Mutating a nanobody against an archaeal ArsR family regulator

The target is an ArsR family transcriptional regulator, or possibly one domain of it, from a Candidatus Bathyarchaeota archaeon.

Target sequence: MVEVDKRMITSKIVDLLERKGPQSLENIHKALKKEIGELSRNELNRALMRMEIHGLVRVYRIPRGKHRVELA

Starting nanobody sequence: QVQLQESGGGLVQAGGSLRLSCAASGRTFGIRGTGWFRQAPGTEREFVAAINWRRGITYYADSVKGRFTISIDKAKNTVYLQMNSLKPEDTAVYYCAAFVRDSSGRLQDYWGQGTQVTVSS

A model of the two together, with the target as the first chain:
Amino acid sequence: MVEVDKRMITSKIVDLLERKGPQSLENIHKALKKEIGELSRNELNRALMRMEIHGLVRVYRIPRGKHRVELA
Amino acid sequence: QVQLQESGGGLVQAGGSLRLSCAASGRTFGIRGTGWFRQAPGTEREFVAAINWRRGITYYADSVKGRFTISIDKAKNTVYLQMNSLKPEDTAVYYCAAFVRDSSGRLQDYWGQGTQVTVSS
Repeated sequence: MVEVDKRMITSKIVDLLERKGPQSLENIHKALKKEIGELSRNELNRALMRMEIHGLVRVYRIPRGKHRVELA
Repeated sequence: QVQLQESGGGLVQAGGSLRLSCAASGRTFGIRGTGWFRQAPGTEREFVAAINWRRGITYYADSVKGRFTISIDKAKNTVYLQMNSLKPEDTAVYYCAAFVRDSSGRLQDYWGQGTQVTVSS
């Protein structure tokens, strides 16, 4: 059984945002899933929530209940 | 360094409401946010809701949006979860969590002992 390291998820999100700038939640999920495989939307949401609370990212609501994420 | 005490759980009929409380004590000055998670027997602990204490930004799992509301009273170091329109699938142990930055700048998570919510059909 392969478990995804929480530090790896955080590191990958930071790397992605450094390379590509602000991204939608959907794009982050697609990109990370290609890199680390079994990443659920719930795991990603939990990681982003924790990162935003700690001040590592900013999360903005955009129309239709969607979210944009950028480095803080 | 942070202790969390949940309260407000119990048995409720489907369609009913409950309000959970979680009081934080200890070194609370480092709390950056709090949230609620839940776990039913045989399942993984599931994220429910969280709130950023500085910015007031709230987060909800899709399964609870529109039914649950998270809020805080910073003066009391207390986070609340108002649960309306409860369904049997909301039955779980609900855990409070605090997201803390310690004095060295490291990120620490603290957990309460949990409170049982049972929704009968």

The site is mostly helical, with strand residues alongside. On the target, hydrophobic M49 and I53 lie among R46, R50, E52 and H54. Numbering runs sequentially along each chain, with no antibody scheme, and residues belong to the nanobody unless marked as the target's. Nothing here is measured: all structures and effects on binding are computed predictions.

1. Predicted affinity for the target after I57→L/L107→P: improved. In CDR2, I57 only grazes target E52 and V59, whereas leucine settles against that glutamate. In CDR3, proline keeps the contact with target H54, which R101 now leans on too, and framework F47 gains contact with target R46. Closer packing may explain the gain, though neither mutation is tested alone. Both carry forward.

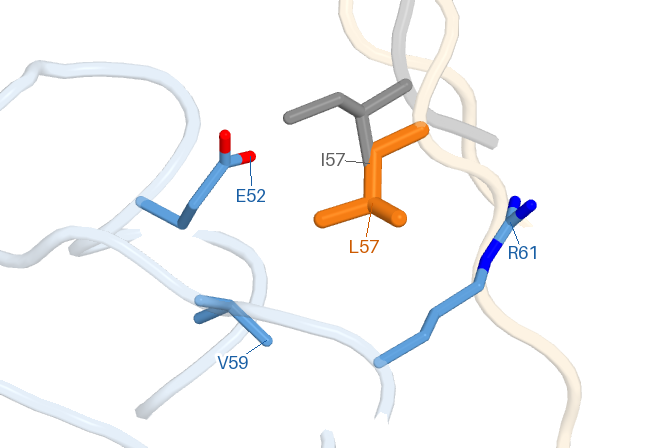
I57→L near target E52, V59 and R61, with the old side chain gray, the new one orange and target residues blue. Only one of the repeated predictions is pictured each time, with dashes for its possible hydrogen bonds; the discussion ignores those that don't recur across predictions.

2. Bottom line on V100→F: modelled binding essentially unaffected. This CDR3 position only brushes target H54 with either side chain, so the ring seems to add little useful surface. Valine stays.

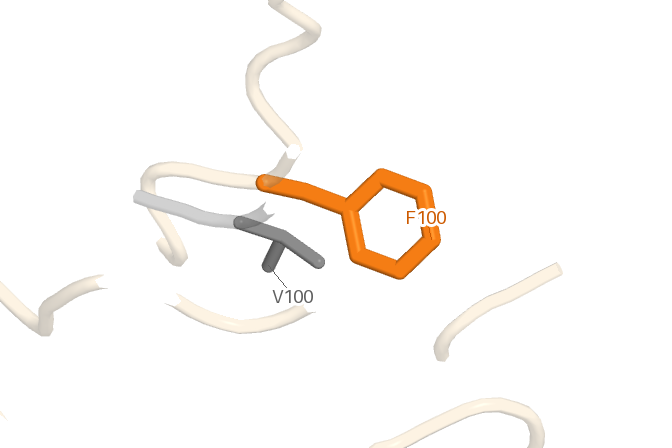
V100→F, with no target residue near enough to draw.

3. Mutant Y59→I/R101→G; predicted target binding greatly diminished. Beforehand, Y59 in CDR2 rests on target M49 and E52 and hydrogen-bonds to the latter, while R101 in CDR3 lies against target H54 and bonds to its backbone. The mutant cannot be placed reliably, and the loss cannot be assigned to either mutation. Both are dropped.

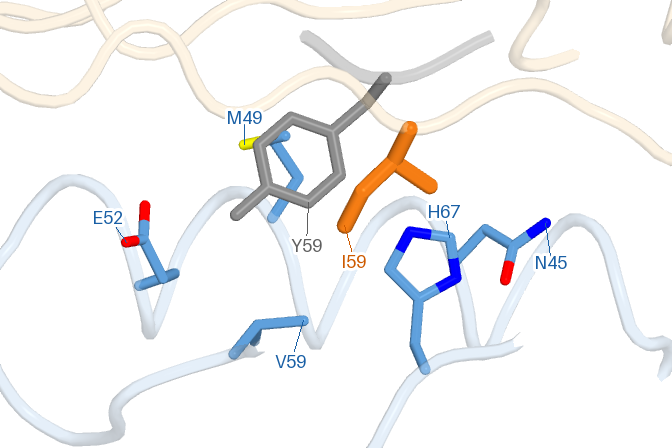
Y59→I with target N45, M49, E52, V59 and H67.

4. As far as binding the target goes, I51→T is predicted to be neutral. Both side chains at this CDR2 position scarcely reach target I53, which may be why added polarity matters little. Isoleucine stays.

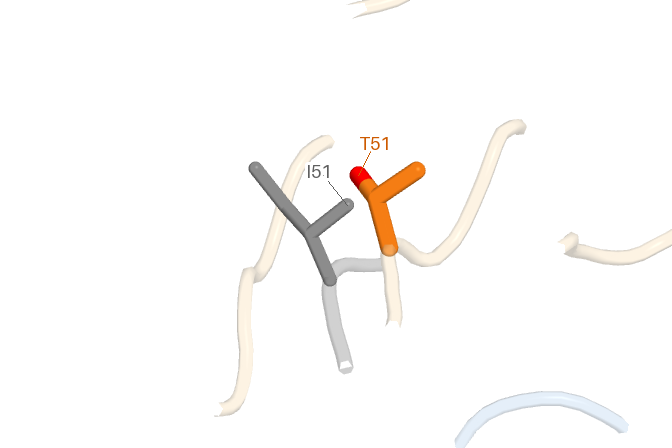
I51→T, with no target residue within drawing range.

5. Here's the takeaway for F99→S: computed binding deteriorates. The CDR3 phenylalanine covers target M49, R50 and I53, while serine merely skims target R50 and H54. Framework F37 also loses contact with target R46. A small polar group probably leaves the hydrophobic patch poorly covered, and F99 is retained.

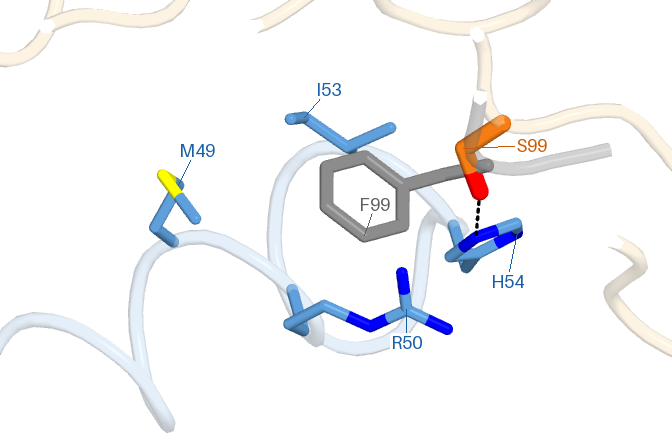
F99→S with target M49, R50, I53 and H54.

6. Where Y59→E is made, this binder's predicted affinity falls steeply. No dependable pose emerges. Glutamate would put a negative charge beside target E52 and remove the ring that covers target M49, a plausible double penalty. The mutation is discarded.

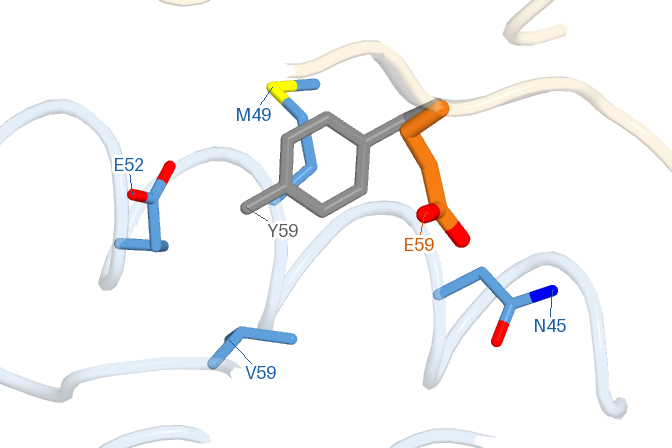
Y59→E laid onto the earlier pose, with target N45, M49, E52 and V59.

7. Expected affinity for the target after D109→L: reduced. D109 in CDR3 forms a salt bridge with target R50, which leucine cannot make. The nanobody adopts a different pose, with L109 against target E18 and L71, suggesting that the aspartate helps set its orientation. D109 stays.

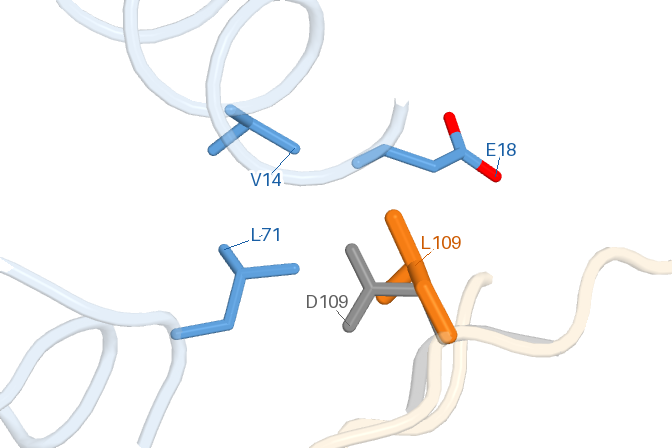
D109→L with target V14, E18 and L71, the old binder laid onto the new pose.

8. Bottom line on A50→G: improved binding in the model. The CDR2 alanine presses on target M49, whereas glycine hardly meets it. Elsewhere, N52 gains packing on target I53 and framework D62 forms a salt bridge with target R41. Removing the methyl group may let the surrounding surface seat better. G50 joins L57 and P107 in the best design so far.

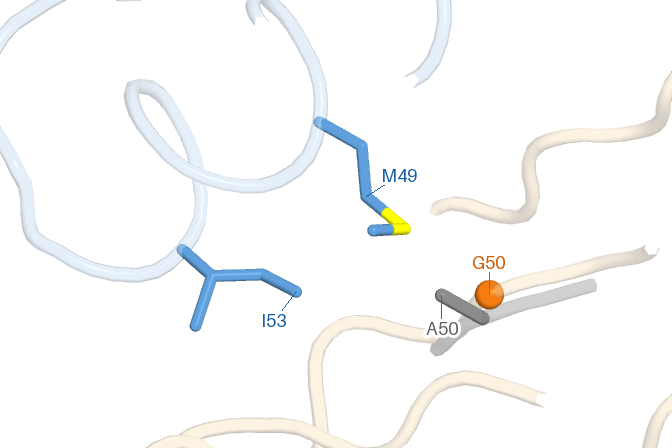
A50→G with target M49 and I53.

9. Mutant N52→Y; computed target binding sharply diminished. N52 in CDR2 hydrogen-bonds to target E52 and nestles against target E52 and I53. With tyrosine, the model finds no convincing placement, perhaps because the ring is too bulky for this spot. Asparagine stays.

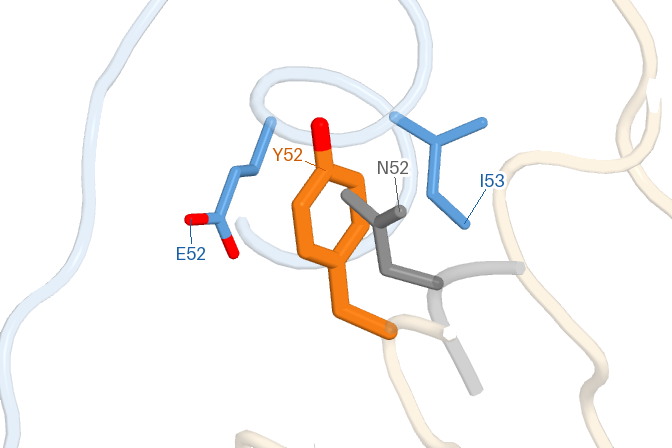
N52→Y with target E52 and I53.

10. As far as predicted binding goes, N52→G is strongly detrimental. Glycine loses the hydrogen bond to target E52 and only grazes target I53, and Y59 stops packing on target E52. With a larger and a smaller residue both faring badly, asparagine's size and polar amide appear well matched here. It is kept again.

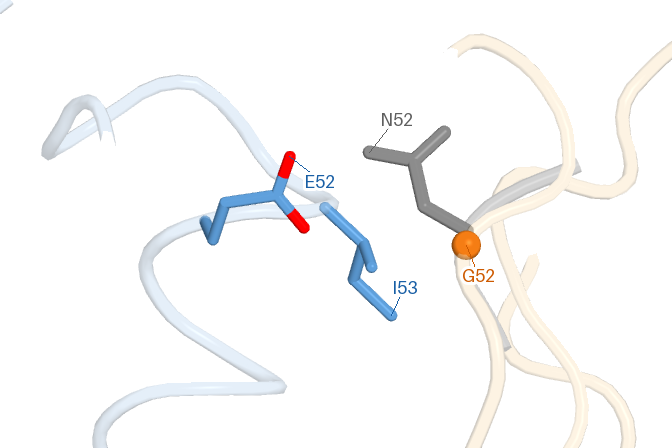
N52→G beside target E52 and I53.

11. Here's the takeaway for Y59→R/D109→T: modelled binding deteriorates severely. The pair puts a charge where tyrosine covers target M49 and removes the acid that pairs with target R50. Either could hurt, but the complex is too uncertain to read and their effects are not separated. Neither is kept.

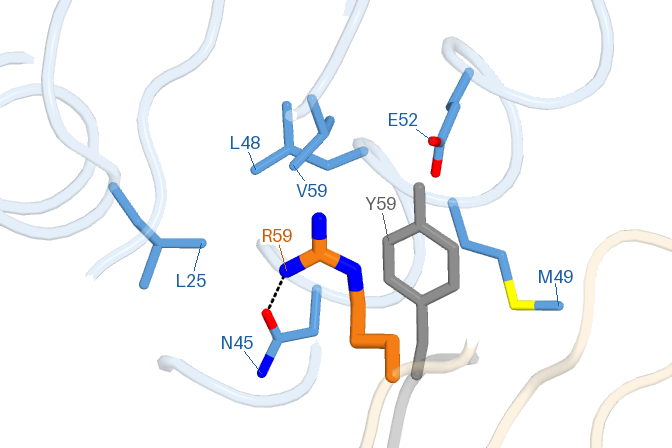
Y59→R with nearby target residues, including L48, M49 and E52.

12. Where R55→G is made, this binder's expected affinity is roughly preserved. In the best design so far, this CDR2 arginine makes a salt bridge with target E52 and a hydrogen bond to the backbone of target V59. Glycine makes no lasting contact, so the contacts do not explain the tolerance. R55 remains.

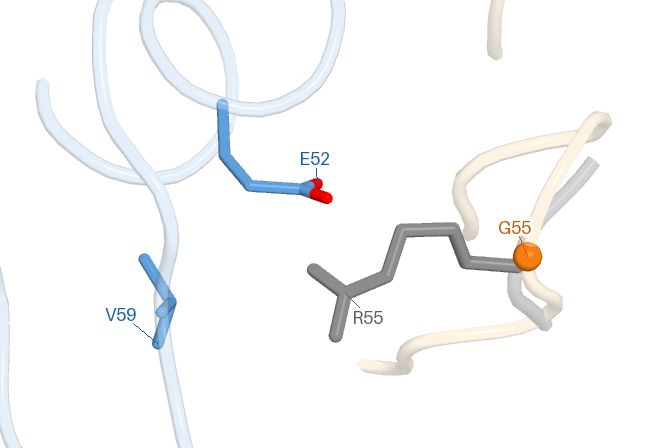
R55→G with target E52 and V59.

13. Predicted affinity for the target after R32→Y/P107→Y: greatly reduced. R32 in CDR1 hydrogen-bonds to the backbone of target I53, and P107 rests on target H54. Two new rings might crowd this end of the helix, but there is no trustworthy pose to confirm it or to single out one mutation. Both are dropped.

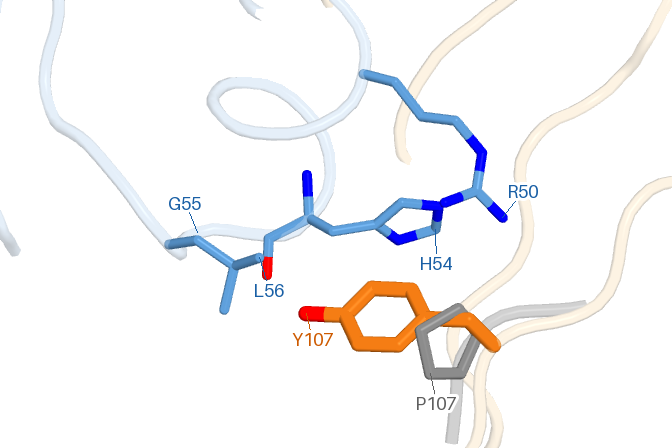
P107→Y laid onto the earlier pose, with target R50, H54, G55 and L56.

14. Bottom line on R32→I: poorer predicted binding. Isoleucine lies against target I53 and H54, but its side chain cannot donate arginine's hydrogen bond. D62 also loses its bridge to target R41 and F99 its contact with target R50, although the Y60 backbone gains a bond to target N45. The new contacts apparently do not repay the losses, and R32 stays.

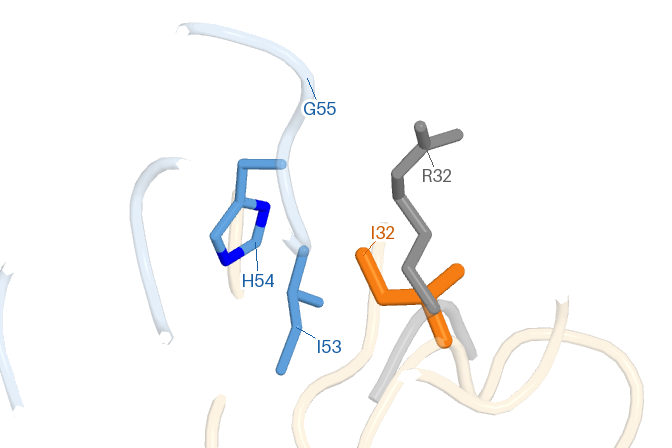
R32→I with target I53, H54 and G55.

15. Mutant Y59→L; modelled target binding enhanced. Leucine gives up tyrosine's contacts with target E52, keeps target M49 and reaches target L48 and H67. New hydrogen bonds join N52 to the backbone of target E52, and the Y60 backbone to target N45. Hydrophobic fit seems to matter more here than the hydroxyl. The loss with isoleucine in round 3 could reflect its different branching or the accompanying R101→G. L59 carries forward.

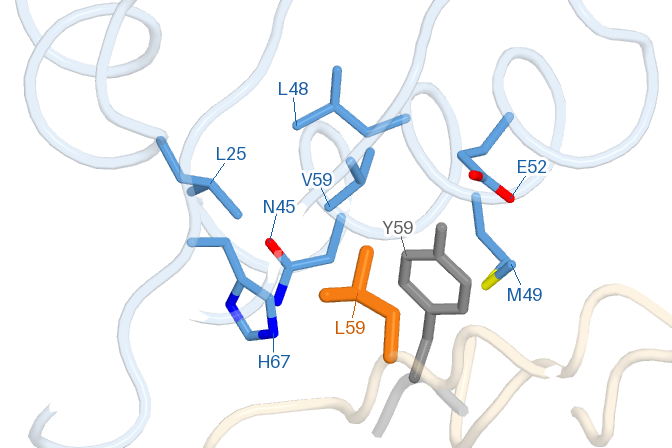
Y59→L with surrounding target residues, including L48, M49, E52 and H67.

16. As far as binding the target goes, D109→S is computed to be highly detrimental. Serine is polar but lacks the charge for a salt bridge with target R50, a likely reason that no reliable complex emerges. Aspartate stays.

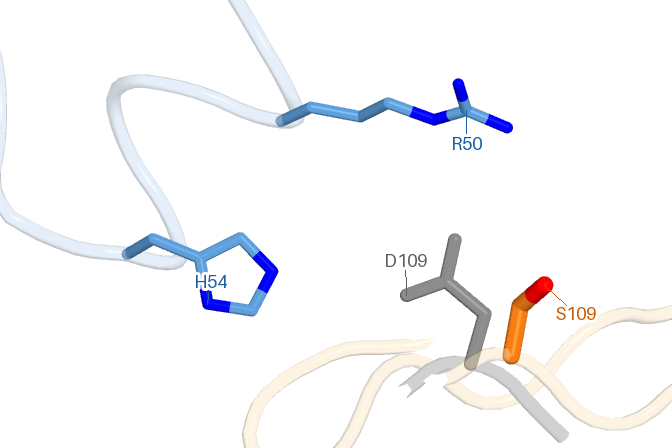
D109→S with target R50 and H54.

17. Here's the takeaway for D109→E: predicted binding deteriorates sharply. The salt bridge with target R50 survives, yet R101 loses its packing and a hydrogen bond with target H54. Charge alone appears insufficient, and the extra methylene may disturb how CDR3 sits. The mutation is not kept.

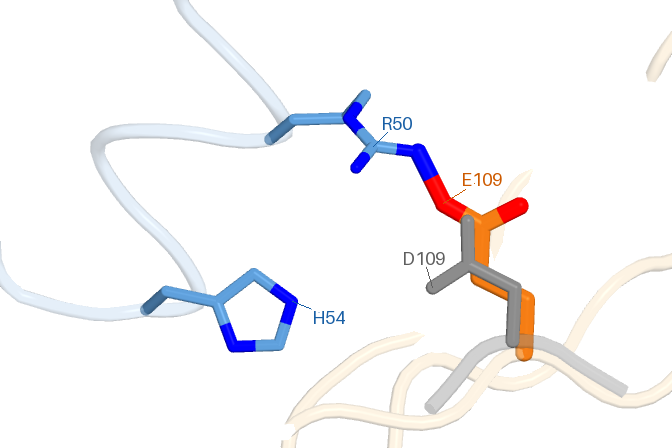
D109→E beside target R50 and H54.

18. Where G50→E/R55→S is made, this binder's computed affinity plunges. No pose is well supported. Serine gives up the salt bridge with target E52, while glutamate adds bulk and charge next to target M49. Rounds 8 and 12 make position 50 the likelier cause, though it is not isolated. Both mutations are dropped.

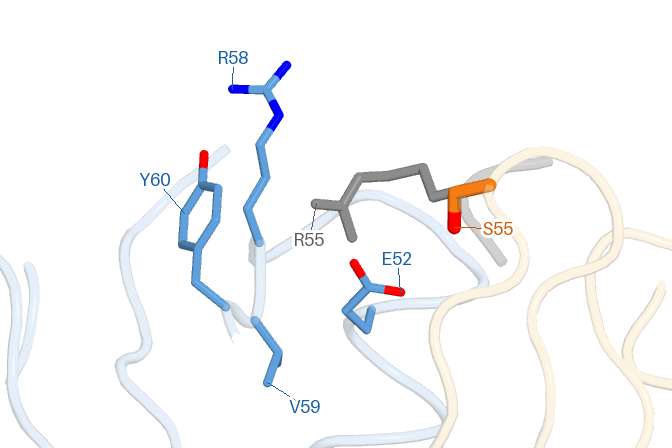
R55→S laid onto the earlier pose, with target E52, R58, V59 and Y60.

The best design overall comes from round 15 and carries A50→G/I57→L/Y59→L/L107→P. It is predicted to bind far better than the starting nanobody, with a confidently modelled interface.

Final sequence: QVQLQESGGGLVQAGGSLRLSCAASGRTFGIRGTGWFRQAPGTEREFVAGINWRRGLTLYADSVKGRFTISIDKAKNTVYLQMNSLKPEDTAVYYCAAFVRDSSGRPQDYWGQGTQVTVSS

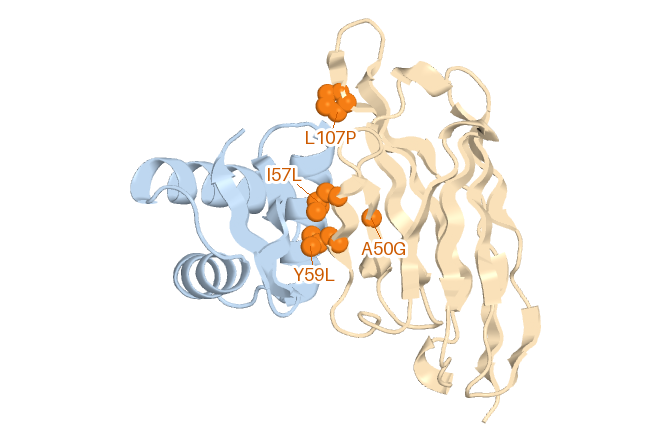
The final complex, with the target pale blue, the binder pale orange and side chains that differ from the start as orange spheres.

Against this target, the predictions favor hydrophobic cover over the helix, bordered by closely fitted polar contacts. That means a large nonpolar residue such as F99 over target R50 and I53, leucine at 59 against target L48, M49 and H67, and minimal bulk at 50. L57 and P107 are favored as a pair. The preferred polar partners are N52 for target E52, R32 for the backbone of target I53, and specifically aspartate at 109 for target R50. R101 holds target H54, and framework F37, F47, Y60 and D62 extend the interface along the helix, though none of these is mutated alone.

Positions 51, 55 and 100 each tolerate the one replacement tried singly. The predictions argue against a charge near target M49, especially an acid at 59, a small polar residue at 99, a much larger or smaller residue at 52, and neutralizing or even lengthening the aspartate at 109.